# Fitting a helix to the charged surface of PhoU

How does a binder grip a surface that water already suits so well? The site on PhoU, a phosphate transport system regulatory protein from Sphingomonas, mixes aspartates, glutamate and arginines with a few nonpolar side chains. Any charge a partner covers loses some of its water and needs something in return. Here a 91-residue minibinder meets that surface with its first helix.

Target sequence: MTDDPLLLRLGQELDYARRMLDAMGDDLCSDPAVVMRHETALQTVDIAGQMLGHIATVIRSSRREEAVELIGMGDLKARLTRRSLG

Starting binder: NELKEKIEKELSDLRRQFRGAQIRMVRFIQEVGGGDDPDDIEKYNKLKSTRDEIREKIKIAKKILDLLDDREDTSDPEYIKEIEELLKLLA

All structures and binding changes here are computed predictions, not lab measurements. Each candidate is made from the current lead, initially the starting binder, and compared with it.

## 1. Serine at position 23

The first candidate has serine in place of Ile23, which rests against the target's Val35 and Glu39. At a quick pass, the mutation seems to hurt predicted binding badly. No reliable pose emerges, and the lead stands. Serine is small and polar, so it probably leaves bare the surface that isoleucine covers.

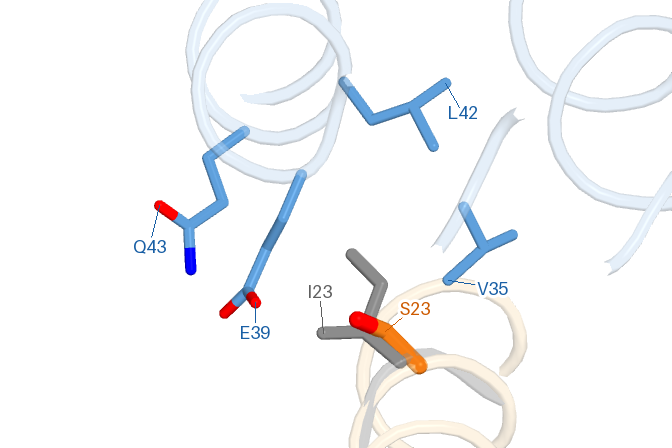
Serine in place of Ile23, overlaid on the earlier pose near Val35 and Glu39, with the old side chain gray, the new one orange and target residues blue. Throughout, dashed lines are the polar contacts of just the one model drawn; the text follows the consensus of the predictions, so the two can differ.

## 2. Lysine at position 5

Lysine goes in place of Glu5, which only grazes the target's Met1. When this charge reversal is introduced, the modelled complex is far weaker, and it is set aside. The binder's placement becomes uncertain, and the loss of so faint a contact does not explain why.

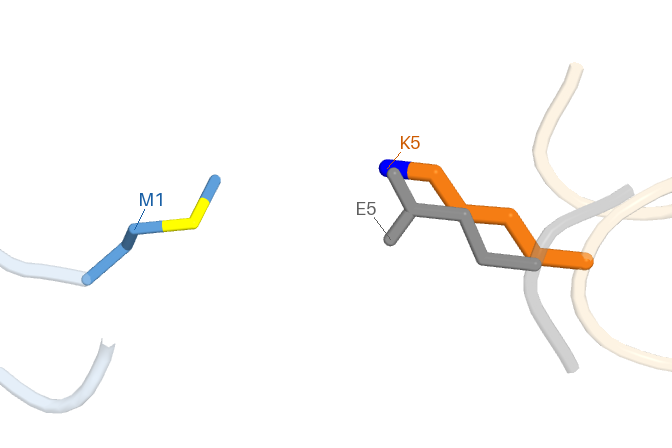
Lysine in place of Glu5, with the target's Met1.

## 3. Tyrosine at 8, lysine at 26

This candidate puts tyrosine in place of Glu8 and lysine in place of Val26. The glutamate brushes the target's Arg18 and Arg19, while the valine nestles against its Val35 and Met36. On this prediction, the pair would make binding much weaker, so neither is kept. There is no dependable pose to inspect. A charge on that nonpolar patch could be costly, but the tyrosine may also contribute.

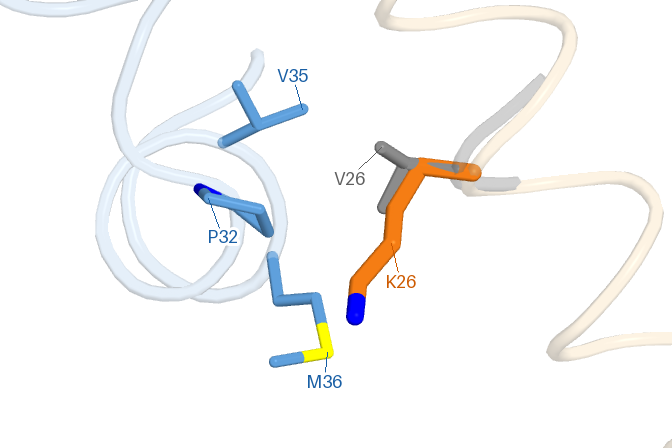
Lysine in place of Val26, overlaid on the earlier pose beside target Pro32, Val35 and Met36.

## 4. Asparagine at 23, leucine at 30

Here asparagine stands in place of Ile23, the neighbor of target Val35 and Glu39, and leucine in place of Gln30, which lies against target Met36. Next to the current lead, this variant is predicted to bind far worse and is dropped. Its position on the target is unresolved. The serine result suggests that a polar residue at 23 could be enough to explain this, leaving leucine's effect unknown.

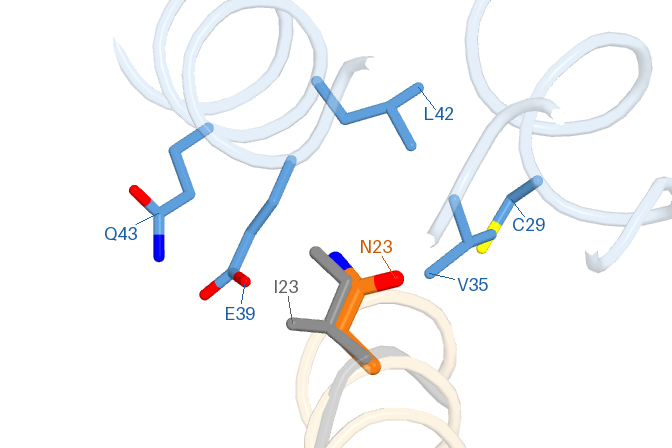
Asparagine in place of Ile23, overlaid on the earlier pose near target Val35, Glu39 and Leu42.

## 5. Histidine at position 27

Next comes histidine in place of Arg27, which forms a salt bridge with the target's Glu39. If the binder takes on this mutation, its predicted engagement is severely impaired, so arginine stays. No clear binding arrangement appears. Histidine is shorter and mostly uncharged at neutral pH, and probably cannot sustain the ion pair.

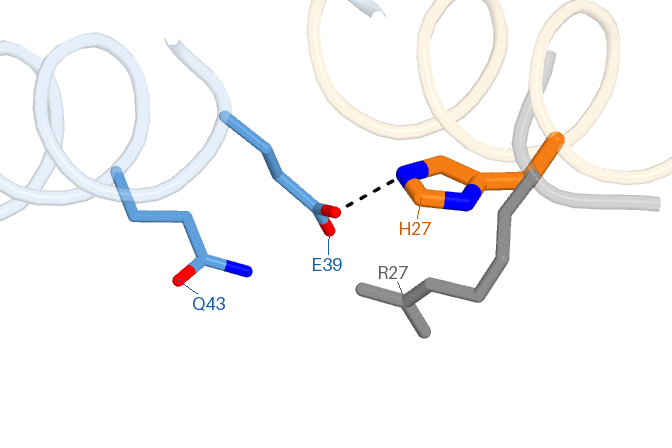
Histidine in place of Arg27, with target Glu39 and Gln43.

## 6. Aspartate at position 22

The mutation is aspartate in place of Gln22, whose side chain leans on the target's Cys29. The binder bearing it is expected to engage far less tightly than the current lead, which remains. The pose is too uncertain to read, but aspartate plausibly gives up reach while adding negative charge near an already acidic surface.

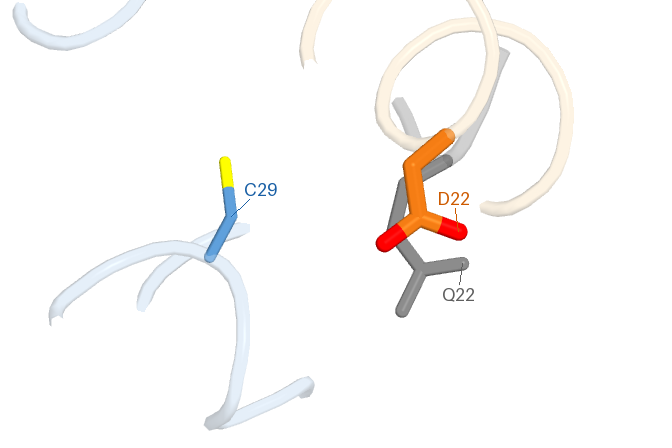
Aspartate in place of Gln22, with the target's Cys29.

## 7. Methionine at 9, lysine at 20

This candidate has methionine in place of Lys9 and lysine in place of Gly20. Neither original residue keeps a steady contact with the target. On a quick look, the pair seems to help predicted binding, and it becomes the current lead.

Met9 now settles against the target's Gly53, and Lys20 just reaches its Asp46. Added packing, a favorable charge or a steadier helix without glycine could each help, and their effects cannot be separated.

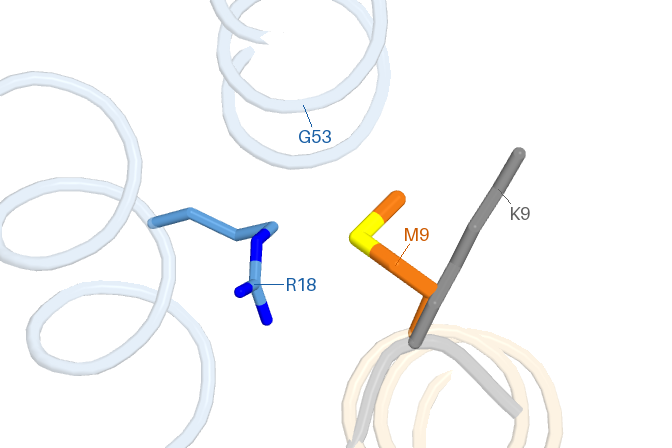
Methionine in place of Lys9, with target Arg18 and Gly53.

## 8. Tyrosine at position 26

Tyrosine goes in place of Val26, which in the current lead touches target Pro32, Val35 and Met36. With it introduced, the modelled complex is about as tight as before, and valine is retained.

The ring keeps Pro32 and Val35 but loses Met36. Elsewhere, the binder's Met9 gains contact with target Arg18, while its Ser12 loses a hydrogen bond to that arginine. This exposed patch apparently has room for a larger side chain without rewarding it.

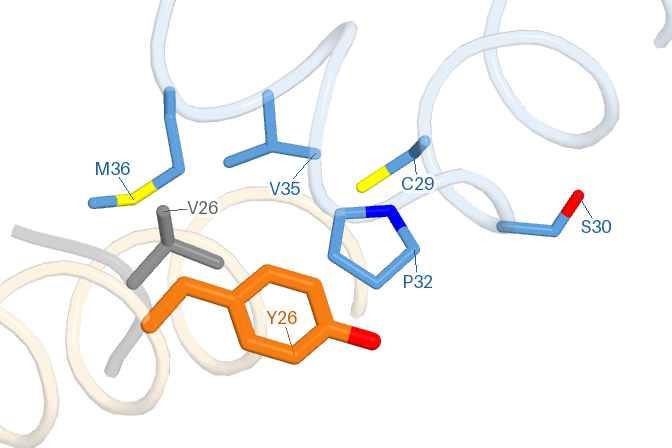
Tyrosine in place of Val26, with target Pro32, Val35 and Met36.

## 9. Phenylalanine at position 15

Now phenylalanine sits in place of Arg15, which lies along target Asp22 and pairs its charge with Asp26. By this prediction, the mutation would weaken binding greatly, and the lead is unchanged. The model offers no trustworthy pose. An uncharged ring probably crowds these carboxylates without compensating them.

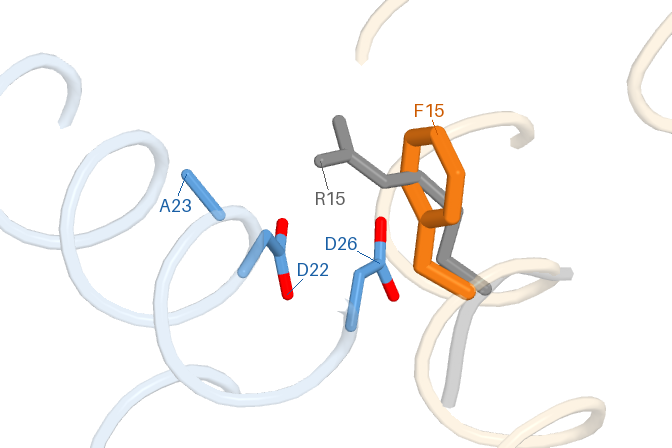
Phenylalanine in place of Arg15, overlaid on the earlier pose beside target Asp22 and Asp26.

## 10. Lysine at 15, phenylalanine at 19

This candidate puts lysine in place of Arg15, the partner of target Asp22 and Asp26, and phenylalanine in place of Arg19. The binder's Arg19 forms salt bridges with target Asp22, Asp26 and Asp46, hydrogen-bonds to the Asp22 backbone, and rests on Gly25 and Cys29.

Beside the current lead, the variant is predicted to bind much worse and is discarded. It finds no convincing pose. Losing the Arg19 network is a likely cause, though lysine at 15 cannot be judged separately.

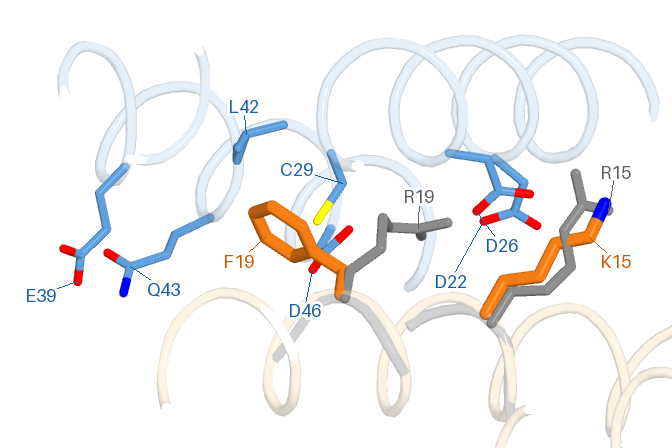
Phenylalanine in place of Arg19 and lysine in place of Arg15, overlaid on the earlier pose near target Asp22, Asp26 and Asp46.

## 11. Tyrosine at position 19

The only mutation is tyrosine in place of the binder's Arg19, amid target Asp22, Asp26 and Asp46. If the binder adopts it, engagement is expected to be sharply impaired, so it goes no further. The docking is again uncertain. A hydroxyl can donate a hydrogen bond, but likely cannot replace arginine's broad, positively charged tip among clustered acids.

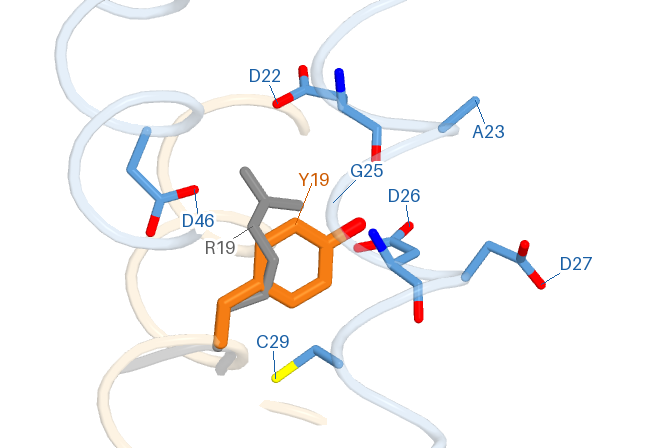
Tyrosine in place of Arg19, overlaid on the earlier pose among target Asp22, Asp26 and Asp46.

## 12. Aspartate at 8, isoleucine at 19

Aspartate goes in place of Glu8, which skims the target's Arg18 and Arg19, and isoleucine in place of the binder's own Arg19, which bridges the target's aspartates. This binder is predicted to engage far less tightly than the current lead and is not kept. No firm pose results. Every substitution tried at 19 removes the positive charge, suggesting a shared cause, although Asp8 may play a part.

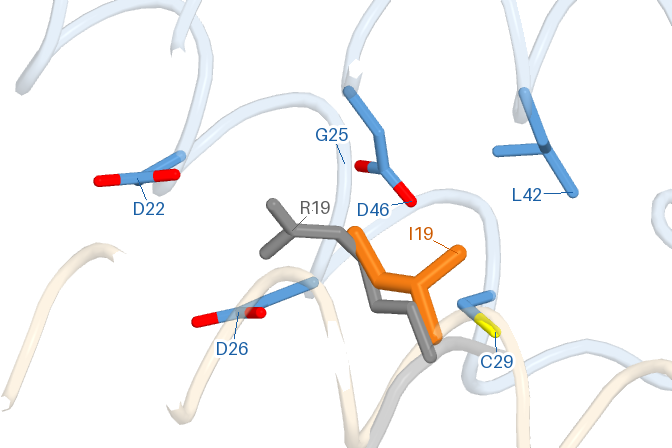
Isoleucine in place of Arg19, overlaid on the earlier pose near target Asp22, Asp26 and Asp46.

## 13. Leucine at position 5

This candidate has leucine in place of Glu5, which has no lasting target contact in the current lead. At first pass, the mutation seems to help predicted binding, and it takes over as lead.

Leu5 lies against the target's Arg60. Arginine has a hydrocarbon stem beneath its charged tip, which may give leucine a surface to cover. That neighbor could also explain the earlier lysine result, since like charges repel.

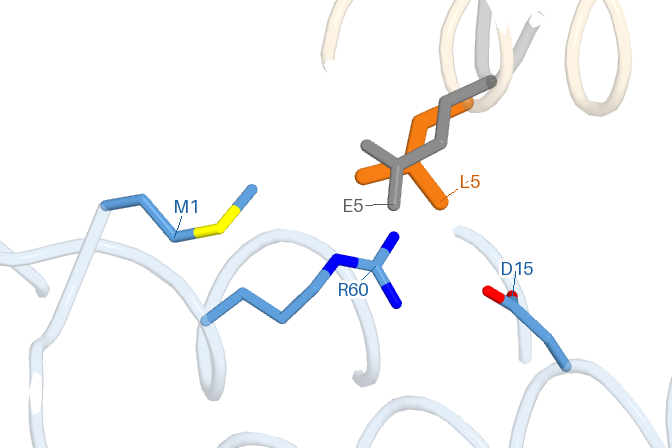
Leucine in place of Glu5, with target Met1, Asp15 and Arg60.

## 14. Tyrosine at position 26, alongside Leu5

Tyrosine again goes in place of Val26, which now contacts target Pro32 and Val35. When it is introduced, the computed complex is essentially no different in strength, and valine stays. The ring touches the same residues, while the binder's Arg27 picks up contact with target Met36. Extra bulk again appears to be tolerated without benefit.

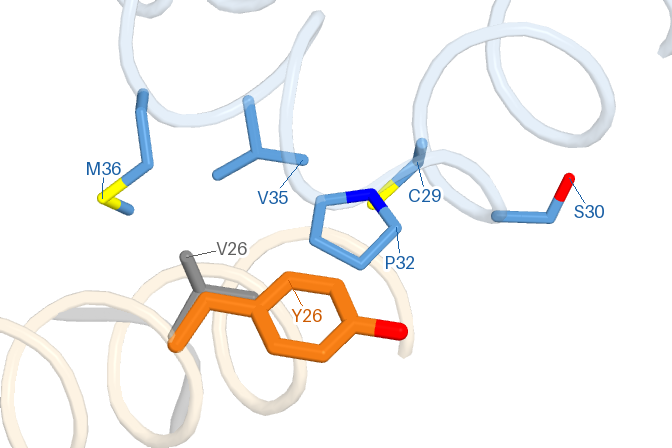
Tyrosine in place of Val26, near target Pro32, Val35 and Met36.

## 15. Asparagine at 9, lysine at 27

Here asparagine is in place of Met9, which by now only glances off target Gly53 and Thr57, and lysine is in place of Arg27, the salt-bridge partner of target Glu39. On this prediction, the pair would make binding stronger, and both pass into the current lead.

Asn9 hydrogen-bonds to the target's Arg18. Lys27 keeps the salt bridge and also packs against Glu39, consistent with a need for the charge and reach that histidine lacks. Either mutation, or both, could account for the gain.

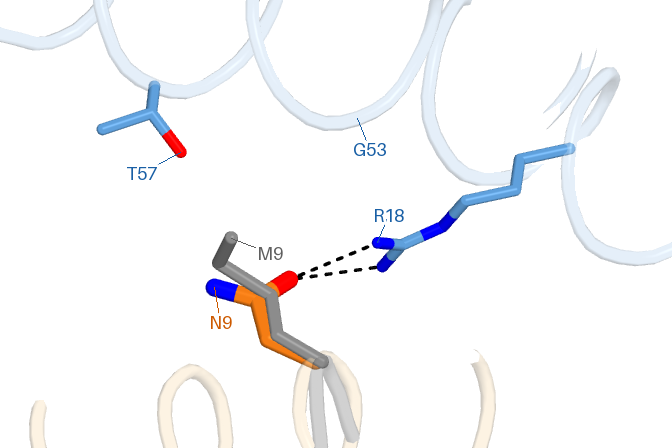
Asparagine in place of Met9, with target Arg18, Gly53 and Thr57.

## 16. Glutamine at 9, alanine at 12

This candidate puts glutamine in place of Asn9, which hydrogen-bonds to target Arg18, and alanine in place of Ser12, which touches Arg18 and hydrogen-bonds to target Asp22. Against the current lead, it is predicted to bind worse, and both mutations are dropped.

The longer Gln9 bonds to target Thr57 instead. Ala12 still touches Arg18 but has no hydroxyl for Asp22, and the binder's Leu5 loses contact with target Arg60. These losses probably outweigh the new bond, though neither mutation can be singled out.

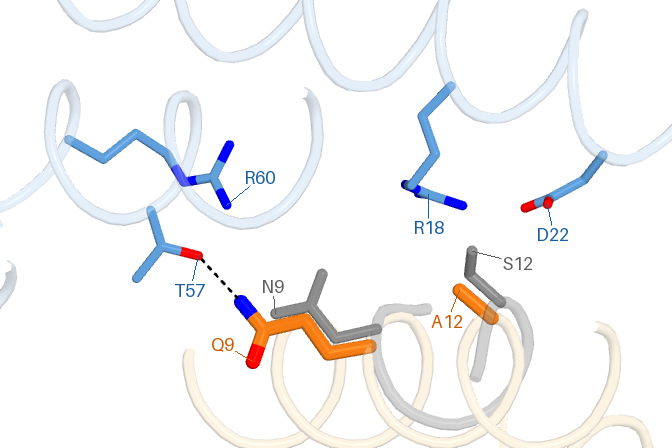
Glutamine in place of Asn9 and alanine in place of Ser12, with target Arg18, Asp22, Thr57 and Arg60.

## What this target wants

Candidate 15 is the best design overall, with a confidently modelled interface and far better predicted binding than the start. It carries leucine in place of Glu5, asparagine in place of Lys9, lysine in place of Gly20 and lysine in place of Arg27.

Final binder: NELKLKIENELSDLRRQFRKAQIRMVKFIQEVGGGDDPDDIEKYNKLKSTRDEIREKIKIAKKILDLLDDREDTSDPEYIKEIEELLKLLA

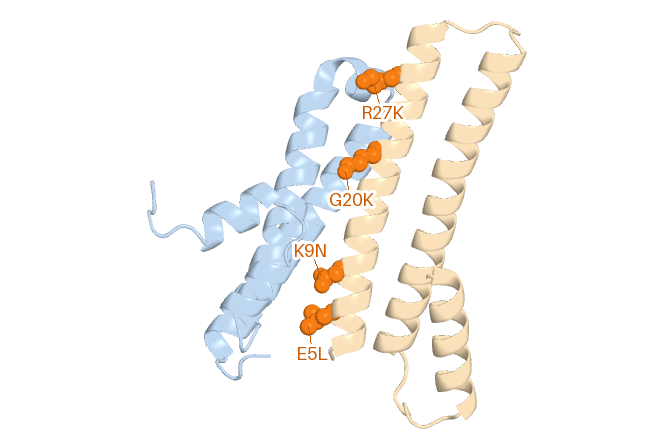
The final complex, with the target pale blue, the binder pale orange and side chains that differ from the start as orange spheres.

The predictions favor keeping the binder's Arg15 and Arg19 against the target's aspartates, and a long, positive side chain at 27 for Glu39. Binder Arg16 also packs against target Asp46 and Gln50, though it is never varied.

They favor nonpolar packing from the binder's Ile23 on target Val35, Glu39 and Leu42, and from valine or tyrosine at 26, flanked by Gln22 and Gln30. Toward the start of the helix, they favor leucine at 5 against target Arg60 and, less certainly, the short polar Asn9 and Ser12 for target Arg18 and Asp22.

They argue against uncharged replacements at 15 and 19, histidine at 27, small polar residues at 23, aspartate at 22 and lysine at 5. Lysine at 26 is suspect too, though it is only tried alongside another mutation.